# Nanobody variants against a Listeria DUF5085 family protein

Target, a DUF5085 family protein from Listeria: MKVEQSGFQFDYCLTYKRTEKTENWFLPFEDLEKIAIINDIYQTGPIFFSIKEVPGENQYREFKYYLPINEQVEIETDQDLFGCESIKVEFALKTRNIADVNLQCMQEEIIKYAKENQFEIESELYCIFLDVYNDVIFDFYAPLRNEVQK

Starting nanobody: EVQLVESGGRLVRTGGSLRLSCAASGFTSNNVLVGWFRQAPGKEREVVAAIFRNRDSSWHADFVKGRFTISRDNAKNTVYLQMNSLKPEDTAVYYCAALEISFSGGLSYVSLYWGQGTQVTVSS

Predicted starting complex, target first:
Amino acid sequence: MKVEQSGFQFDYCLTYKRTEKTENWFLPFEDLEKIAIINDIYQTGPIFFSIKEVPGENQYREFKYYLPINEQVEIETDQDLFGCESIKVEFALKTRNIADVNLQCMQEEIIKYAKENQFEIESELYCIFLDVYNDVIFDFYAPLRNEVQK
Amino acid sequence: EVQLVESGGRLVRTGGSLRLSCAASGFTSNNVLVGWFRQAPGKEREVVAAIFRNRDSSWHADFVKGRFTISRDNAKNTVYLQMNSLKPEDTAVYYCAALEISFSGGLSYVSLYWGQGTQVTVSS
Repeated sequence: MKVEQSGFQFDYCLTYKRTEKTENWFLPFEDLEKIAIINDIYQTGPIFFSIKEVPGENQYREFKYYLPINEQVEIETDQDLFGCESIKVEFALKTRNIADVNLQCMQEEIIKYAKENQFEIESELYCIFLDVYNDVIFDFYAPLRNEVQK
Repeated sequence: EVQLVESGGRLVRTGGSLRLSCAASGFTSNNVLVGWFRQAPGKEREVVAAIFRNRDSSWHADFVKGRFTISRDNAKNTVYLQMNSLKPEDTAVYYCAALEISFSGGLSYVSLYWGQGTQVTVSS
């Protein structure tokens, strides 16, 4: 597995947040797609999500799903779950993996690498879906807590 | 048009076996993750097993490991759930679902589709 340092940025993302069992990472996408039915709103980047541990819980994670779009949209209902926000991750450890139903192994690998190489990472990890020669690839990003100045 | 049609749910005795089928067709992408979910009355929907249609990647929930097996027959556009050593707590409506991941112009798109469900009842 190759680990790189990288980042990403999107000016506007529709978001949906849900606490869910780790294996159910794909269920909330249904709800996010429903709110993207606004005229003149176009997806501008790959769909991705983040995973954050829930304190005291090992079977569930807090998932946040991002749909990059071309403009800011105001969300007037269920604002605890849905939003529109920018995201910028300047510096992160990045791994590329062949898509697998079980995300836990991929998550554990990047966390292990960070510990072994003395990187301090944020608790929220990101997974971006990419197409490479008709295979789905998961790029995992672990944002660095303290930016490297050099 | 994407269509998911489940079949095979019925009443069986504890310890019995049953095979569920999900005919899943109409996708425009080869990157489709098909899963079996179940929902018992008064409980949350939970994933049982999942498989990518076009790659060697599958998963089974711990509560069914060793008893249920997901498999696929791509020539028939069908995903199966073989259920052995059934217990009364396996009683539920079983749903087939598919996550289609597609790509166009450097962008990714995700669509989630559900079947109508098939009832499995395991008697004591």

All structures and all gains or losses in binding were computed predictions, and none was checked by experiment.

## CDR3 and the neighbouring CDR2 surface

The first design changed the binder's tyrosine 109 to threonine and valine 110 to arginine (numbering is sequential along each chain), and it scored far below the starting nanobody, which remained the reference. In CDR3, Tyr109 had rested against target Gln43, and Val110 against target Phe29, Ile47 and Phe129. The variant could not be placed reliably on the target. A long, charged arginine probably suited that nonpolar patch poorly, though losing the tyrosine ring may also have mattered.

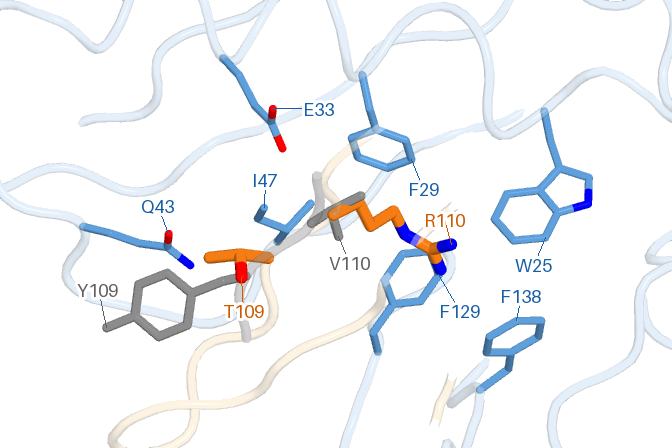
Tyrosine 109 to threonine and valine 110 to arginine, overlaid on the reference pose, with old side chains gray, new ones orange and target residues, including Phe29, Gln43, Ile47 and Phe129, blue. Here and below, any dashes link polar atoms that lie close in one sampled model; some don't hold up in repeat predictions, and the text doesn't count them.

Changing phenylalanine 52 to tryptophan in CDR2 and leucine 99 to phenylalanine in CDR3 was predicted to stabilize the complex greatly. Phe99 kept the leucine's contacts with target Trp25 and Phe26 and also reached Phe29, suggesting a fuller fit against this aromatic cluster. Trp52 retained only target Ala99 from the Ala99 to Val101 stretch that phenylalanine had covered. Elsewhere, binder Asn31 gained a hydrogen bond to the backbone of target Val136. Neither edit could be credited alone, and both entered the new reference.

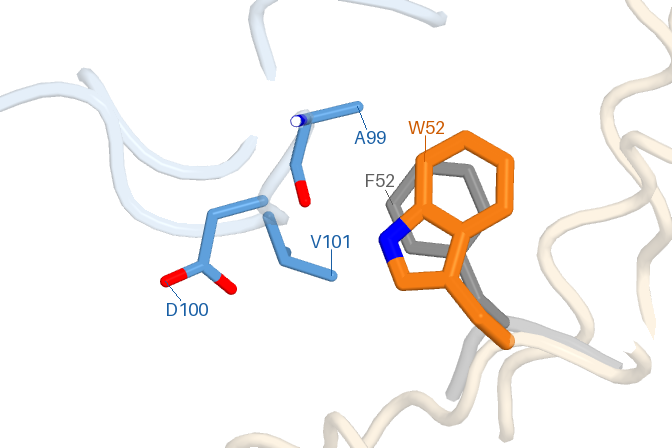
Phenylalanine 52 to tryptophan, beside target Ala99, Asp100 and Val101.

A design with tryptophan 52 to alanine and asparagine 54 to histidine was a much poorer predicted binder. Ala52 lost the contact with target Ala99 and only grazed Val101, while His54 found no steady partner. Since Asn54 had merely brushed target Asn134 and Asp135, removal of the large ring seemed the likelier cause.

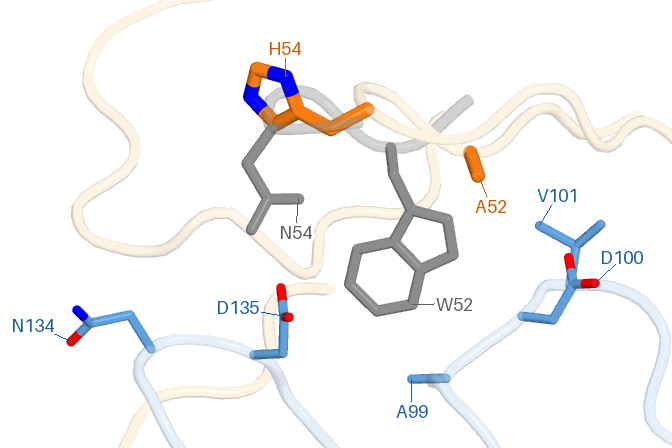
Tryptophan 52 to alanine and asparagine 54 to histidine, near target Ala99, Val101, Asn134 and Asp135.

Two CDR3 edits, isoleucine 101 to leucine and leucine 112 to valine, were together expected to reduce affinity sharply. Leu101 met target Phe129 and Val136, as isoleucine had. Leu112 had spanned Phe26, Leu27 and Glu30 on a target helix, but valine reached only Glu30. The shorter side chain may have left hydrophobic surface uncovered, even though the edit was chemically conservative.

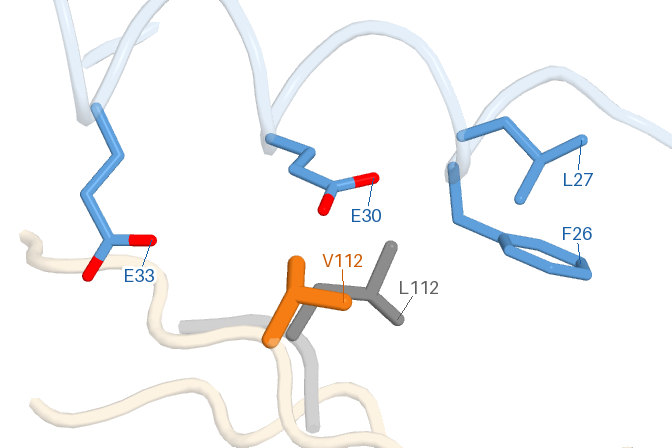
Leucine 112 to valine, with target Phe26, Leu27, Glu30 and Glu33.

With phenylalanine 99 to tyrosine and isoleucine 101 to phenylalanine, the design scored far below the reference. Tyr99 held on to target Phe26 but lost Trp25 and Phe29, while Phe101 added target Trp25 to the existing contacts with Phe129 and Val136. The hydroxyl may have been hard to bury among aromatic rings, or the larger residue at 101 may have crowded its neighbour.

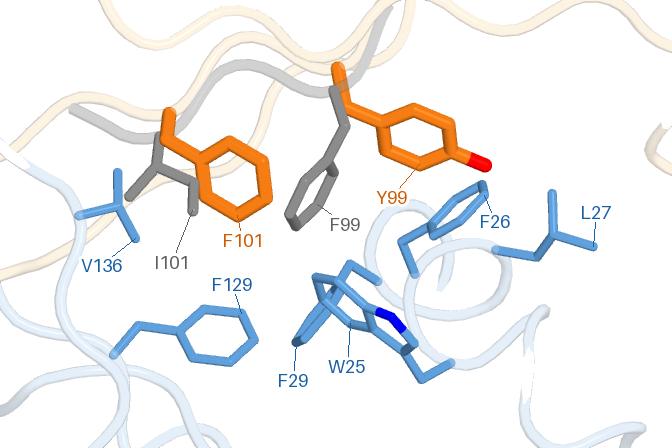
Phenylalanine 99 to tyrosine and isoleucine 101 to phenylalanine, among target Trp25, Phe26, Phe29, Phe129 and Val136.

## The CDR2 tip and the descending side of CDR3

Pairing arginine 55 to asparagine with serine 108 to leucine was predicted to destabilize the complex severely. Position 55 exchanged a contact with target Ile98 and a salt bridge to Asp135 for a hydrogen bond to the backbone of target Ala99. Leu108, lacking a hydroxyl, lost the serine's hydrogen bond to the backbone of target Ile47. It leaned on target Phe129 instead, and binder Phe103 lost its contact with that ring, possibly through competition for space.

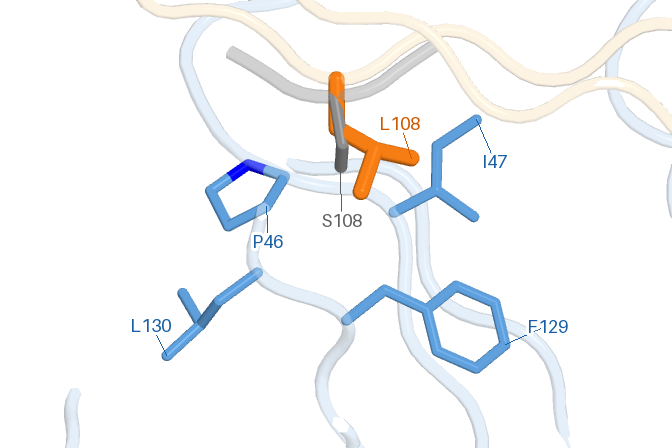
Serine 108 to leucine, near target Pro46, Ile47, Phe129 and Leu130.

Arginine 55 to lysine together with valine 110 to threonine gave a better predicted binder, which became the reference. Lys55 preserved the salt bridge to target Asp135 and the contact with Ile98, and added Ala99. Thr110 gave up target Ile47 and Phe129 but stayed against Phe29 and formed a hydrogen bond with Glu33. Threonine has roughly valine's shape with a hydroxyl in place of one methyl, which plausibly suited this border between nonpolar and acidic surface, although either edit could have supplied the gain.

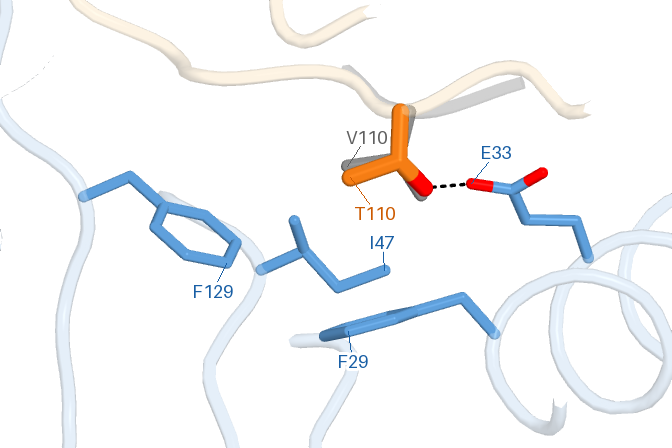
Valine 110 to threonine, with target Phe29, Glu33, Ile47 and Phe129.

The next design changed lysine 55 to isoleucine and serine 102 to isoleucine, and it scored above the reference, so both edits were carried forward. Ile55 lay against target Ile98 and Ala99 without the salt bridge, and position 102 had no lasting target contact before or after. Binder Asn31 and Ile101 also lost interactions with target Val136. A branched hydrocarbon may have matched target Ile98 well, but the contacts did not clearly explain the improvement.

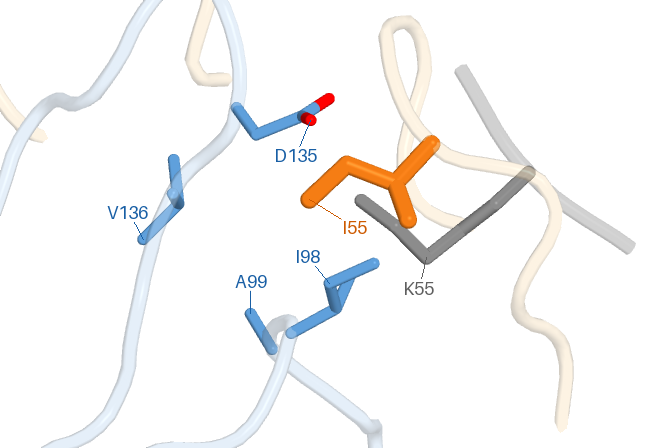
Lysine 55 to isoleucine, beside target Ile98, Ala99, Asp135 and Val136.

Returning isoleucine 55 to arginine while changing serine 108 to asparagine was expected to reduce affinity. Arg55 recovered the salt bridge with target Asp135 but lost Ala99. Asn108 maintained the hydrogen bonds to target Gln43 and Ile47 and pressed more closely on Ile47, while binder Thr110 lost target Phe29. The restored charge pair was evidently not enough, perhaps because salt bridges exposed to water often contribute little.

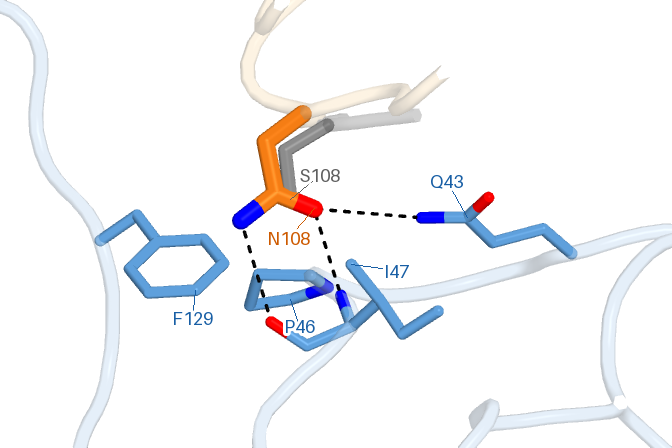
Serine 108 to asparagine, with target Gln43, Pro46, Ile47 and Phe129.

## The aromatic contacts and their surroundings

Tryptophan 52 to tyrosine, combined with phenylalanine 99 to threonine, produced a far poorer predicted binder. In the reference, Trp52 now touched target Trp25, Ala99 and Asp100, and Phe99 touched target Trp25, Phe26 and Phe29. No dependable arrangement emerged for the variant. Shrinking both side chains around target Trp25 probably removed too much buried surface.

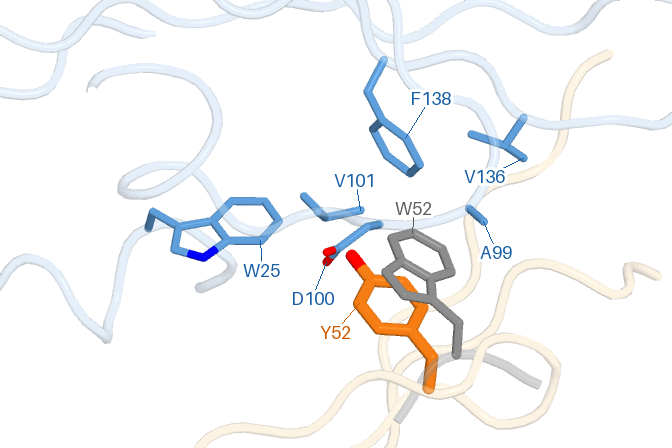
Tryptophan 52 to tyrosine, near target Trp25, Ala99, Asp100 and Val101.

At the same positions, tryptophan 52 to aspartate and phenylalanine 99 to tyrosine were predicted to destabilize the complex strongly. The modelled pose was again too uncertain to read new contacts from. Aspartate would have put a negative charge where the indole had met target Trp25 and the acidic Asp100, and tyrosine would have brought a polar group into the target's aromatic cluster. Either could have been costly.

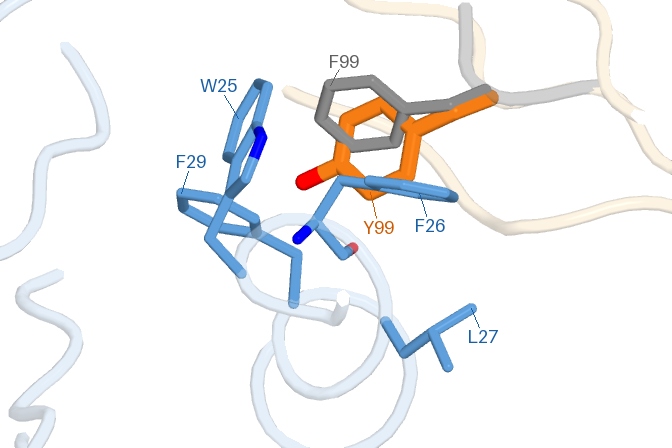
Phenylalanine 99 to tyrosine, overlaid on the reference pose, with target Trp25, Phe26, Leu27 and Phe29.

The design carrying isoleucine 101 to serine and phenylalanine 103 to isoleucine scored far below the reference. Ser101 still touched target Phe129 and added a hydrogen bond to Asp131. Phe103 had lain along the target strand from Phe129 to Asp131, whereas Ile103 shifted to Asp131 and Val132. CDR2 also lost contacts with target Ile98 and Asp100. New polar bonds apparently could not make up for the lost ring and the loosening elsewhere.

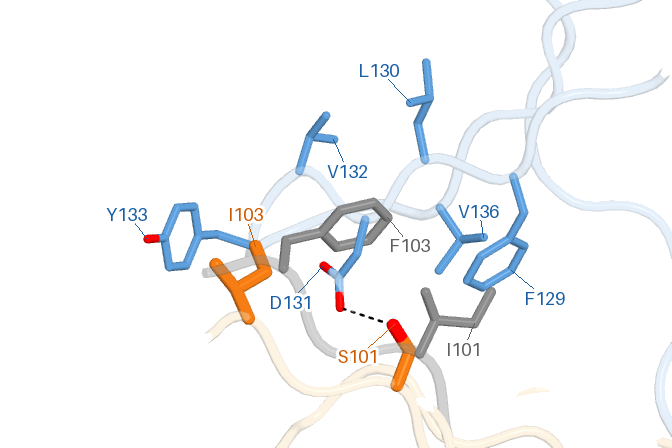
Isoleucine 101 to serine and phenylalanine 103 to isoleucine, along target Phe129, Leu130, Asp131 and Val132.

Affinity was expected to fall with leucine 107 to asparagine and threonine 110 to valine. Asn107 stayed against target Gly45 and gained a hydrogen bond to its backbone. Val110 touched target Phe29 and Ile47 but lost the threonine's hydrogen bonding to Glu33, which bonded to binder Ser111 instead. This agreed with a preference for threonine at 110, although that edit was never tested alone.

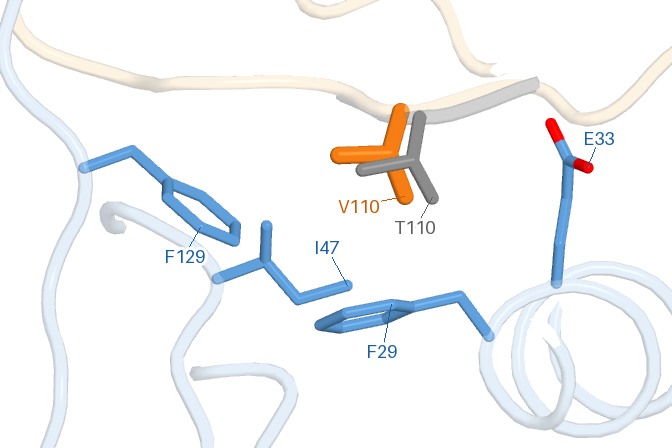
Threonine 110 to valine, beside target Phe29, Glu33, Ile47 and Phe129.

Changing serine 58 to threonine and phenylalanine 103 to tyrosine made a poorer predicted binder. Ser58 had only skimmed target Val101, and Thr58 made no consistent contact. Tyr103 kept the ring's contacts with target Phe129, Leu130 and Asp131 and added a hydrogen bond to the Leu130 backbone. The contacts did not account for the decline, though stripping water from a hydroxyl can cost more than a new bond returns.

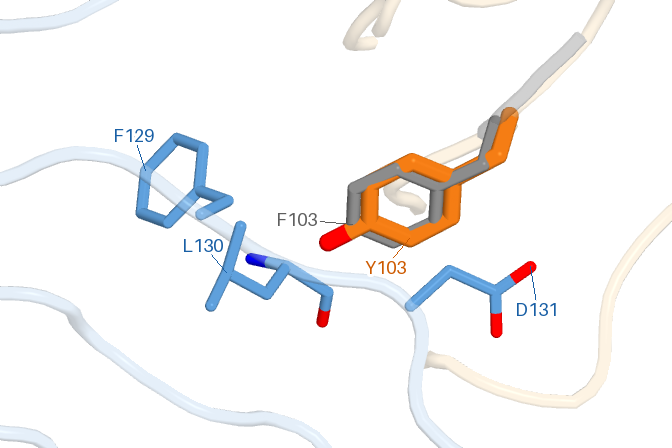
Phenylalanine 103 to tyrosine, against target Phe129, Leu130 and Asp131.

A large destabilization was predicted for tryptophan 52 to methionine with phenylalanine 99 to valine. Met52 touched target Asp100 and Val101 but no longer Trp25 or Ala99. Val99 left target Trp25, Phe26 and Phe29 altogether and met only Pro28. Both replacements were hydrophobic, which suggested that this pair of positions also depended on size and flat ring surfaces.

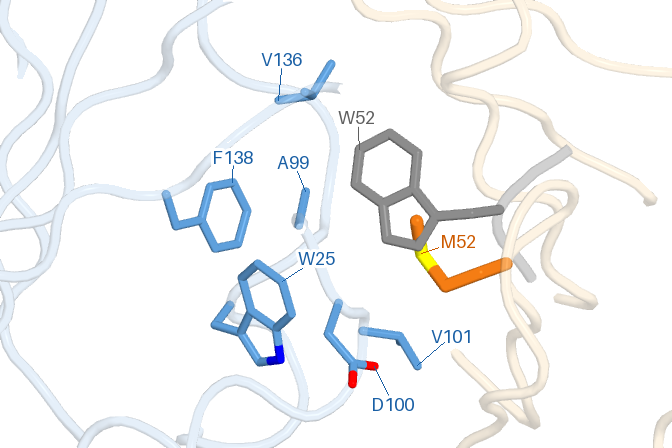
Tryptophan 52 to methionine, with target Trp25, Ala99, Asp100 and Val101.

## The CDR2 strand and CDR3 positions 108 to 110

Tryptophan 52 to leucine and serine 108 to leucine together scored far below the reference. The variant had no trustworthy placement, so only the old contacts offered clues. Leucine at 52 would have presented less surface to target Trp25, Ala99 and Asp100, and a leucine side chain at 108 could not have formed the hydrogen bond to the backbone of target Ile47.

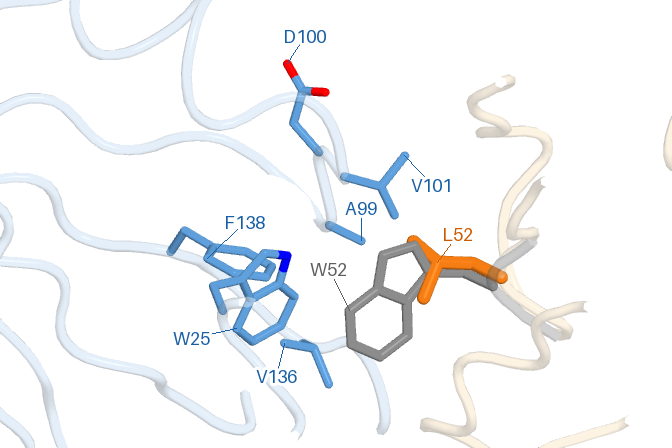
Tryptophan 52 to leucine, near target Trp25, Ala99, Asp100 and Val101.

The edits alanine 50 to valine and serine 108 to isoleucine were expected to reduce affinity. Ala50 had scarcely reached target Val101, whereas Val50 made contact with target Phe26. Ile108 kept its backbone hydrogen bond to target Gln43 and lay against Pro46, Ile47 and Phe129, but the bond to the Ile47 backbone disappeared. Binder Trp52 also lost target Asp100. The added nonpolar contact seemingly failed to repay these losses.

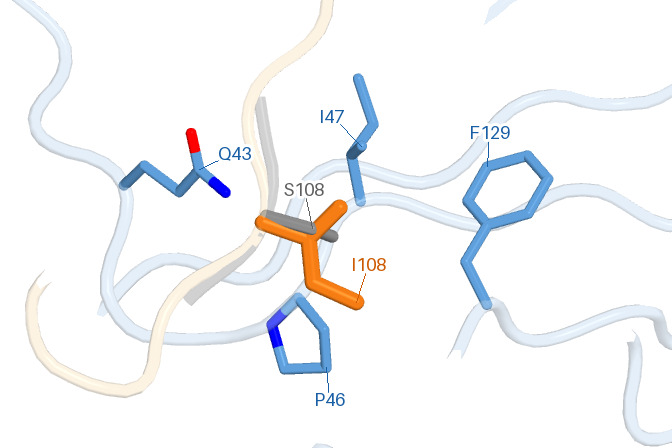
Serine 108 to isoleucine, among target Gln43, Pro46, Ile47 and Phe129.

A design with tyrosine 109 to threonine and threonine 110 to lysine was a much poorer predicted binder. Tyr109 had covered target Gln43, and Thr110 had linked target Phe29 and Glu33, but the variant's position on the target was left unresolved. Lysine could in principle have paired with Glu33, yet like arginine it may have been too long for the site. Both basic residues were tested only alongside threonine at 109, so the missing tyrosine was an equally possible cause.

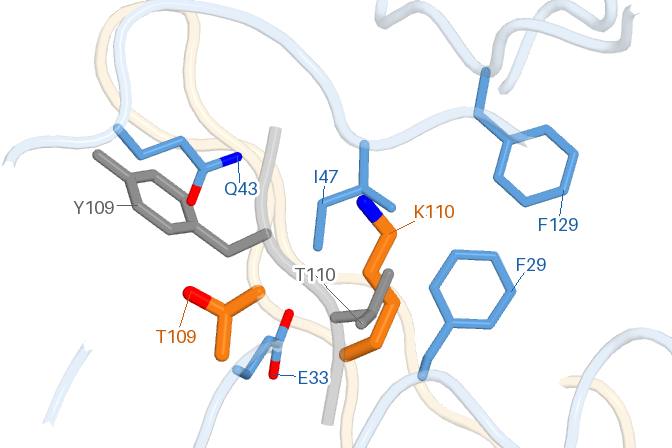
Tyrosine 109 to threonine and threonine 110 to lysine, with target Phe29, Glu33, Gln43, Ile47 and Phe129.

## The whole interface

The best design was the reference established by lysine 55 to isoleucine and serine 102 to isoleucine. It differed from the starting nanobody in having Trp52, Ile55, Phe99, Ile102 and Thr110. It scored far above the start, and its interface was modelled with confidence.

Final nanobody: EVQLVESGGRLVRTGGSLRLSCAASGFTSNNVLVGWFRQAPGKEREVVAAIWRNIDSSWHADFVKGRFTISRDNAKNTVYLQMNSLKPEDTAVYYCAAFEIIFSGGLSYTSLYWGQGTQVTVSS

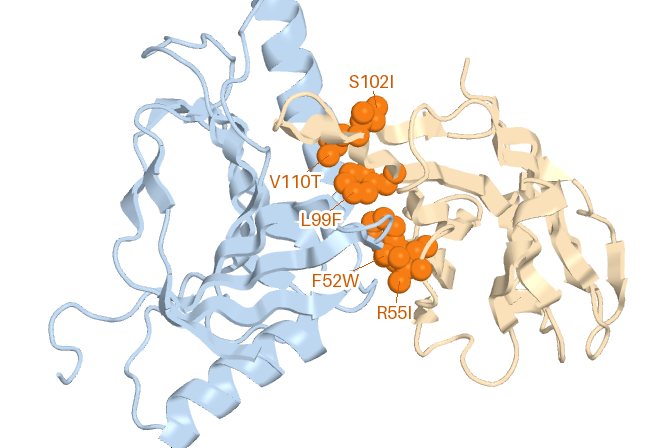
The whole final complex, with the target pale blue, the binder pale orange and the side chains that differ from the start as orange spheres.

Because edits came in pairs, the preferences at single positions remained inferences. Above all, the predictions favored large aromatic side chains around target Trp25: tryptophan at binder position 52, extending to target Ala99 and Asp100, and phenylalanine at binder position 99, extending to target Phe26 and Phe29. They also favored keeping binder Leu112 against the target helix, and binder Ile101 and Phe103 against the strand bearing target Phe129. Binder Leu33, Phe37 and Trp59 contributed further contacts but were never varied.

Small hydroxyl-bearing residues were preferred at binder positions 108 and 110, with serine bonding to the backbone of target Ile47 and threonine to target Glu33. Isoleucine served at binder position 55 beside target Ile98 without needing a salt bridge, while binder Ile102 had no evident role at the interface.

The predictions disfavored designs with smaller residues at binder positions 52, 99 or 112, tyrosine in place of Phe99 or Phe103, bulkier side chains at 108, or a long basic residue at 110 combined with the loss of Tyr109.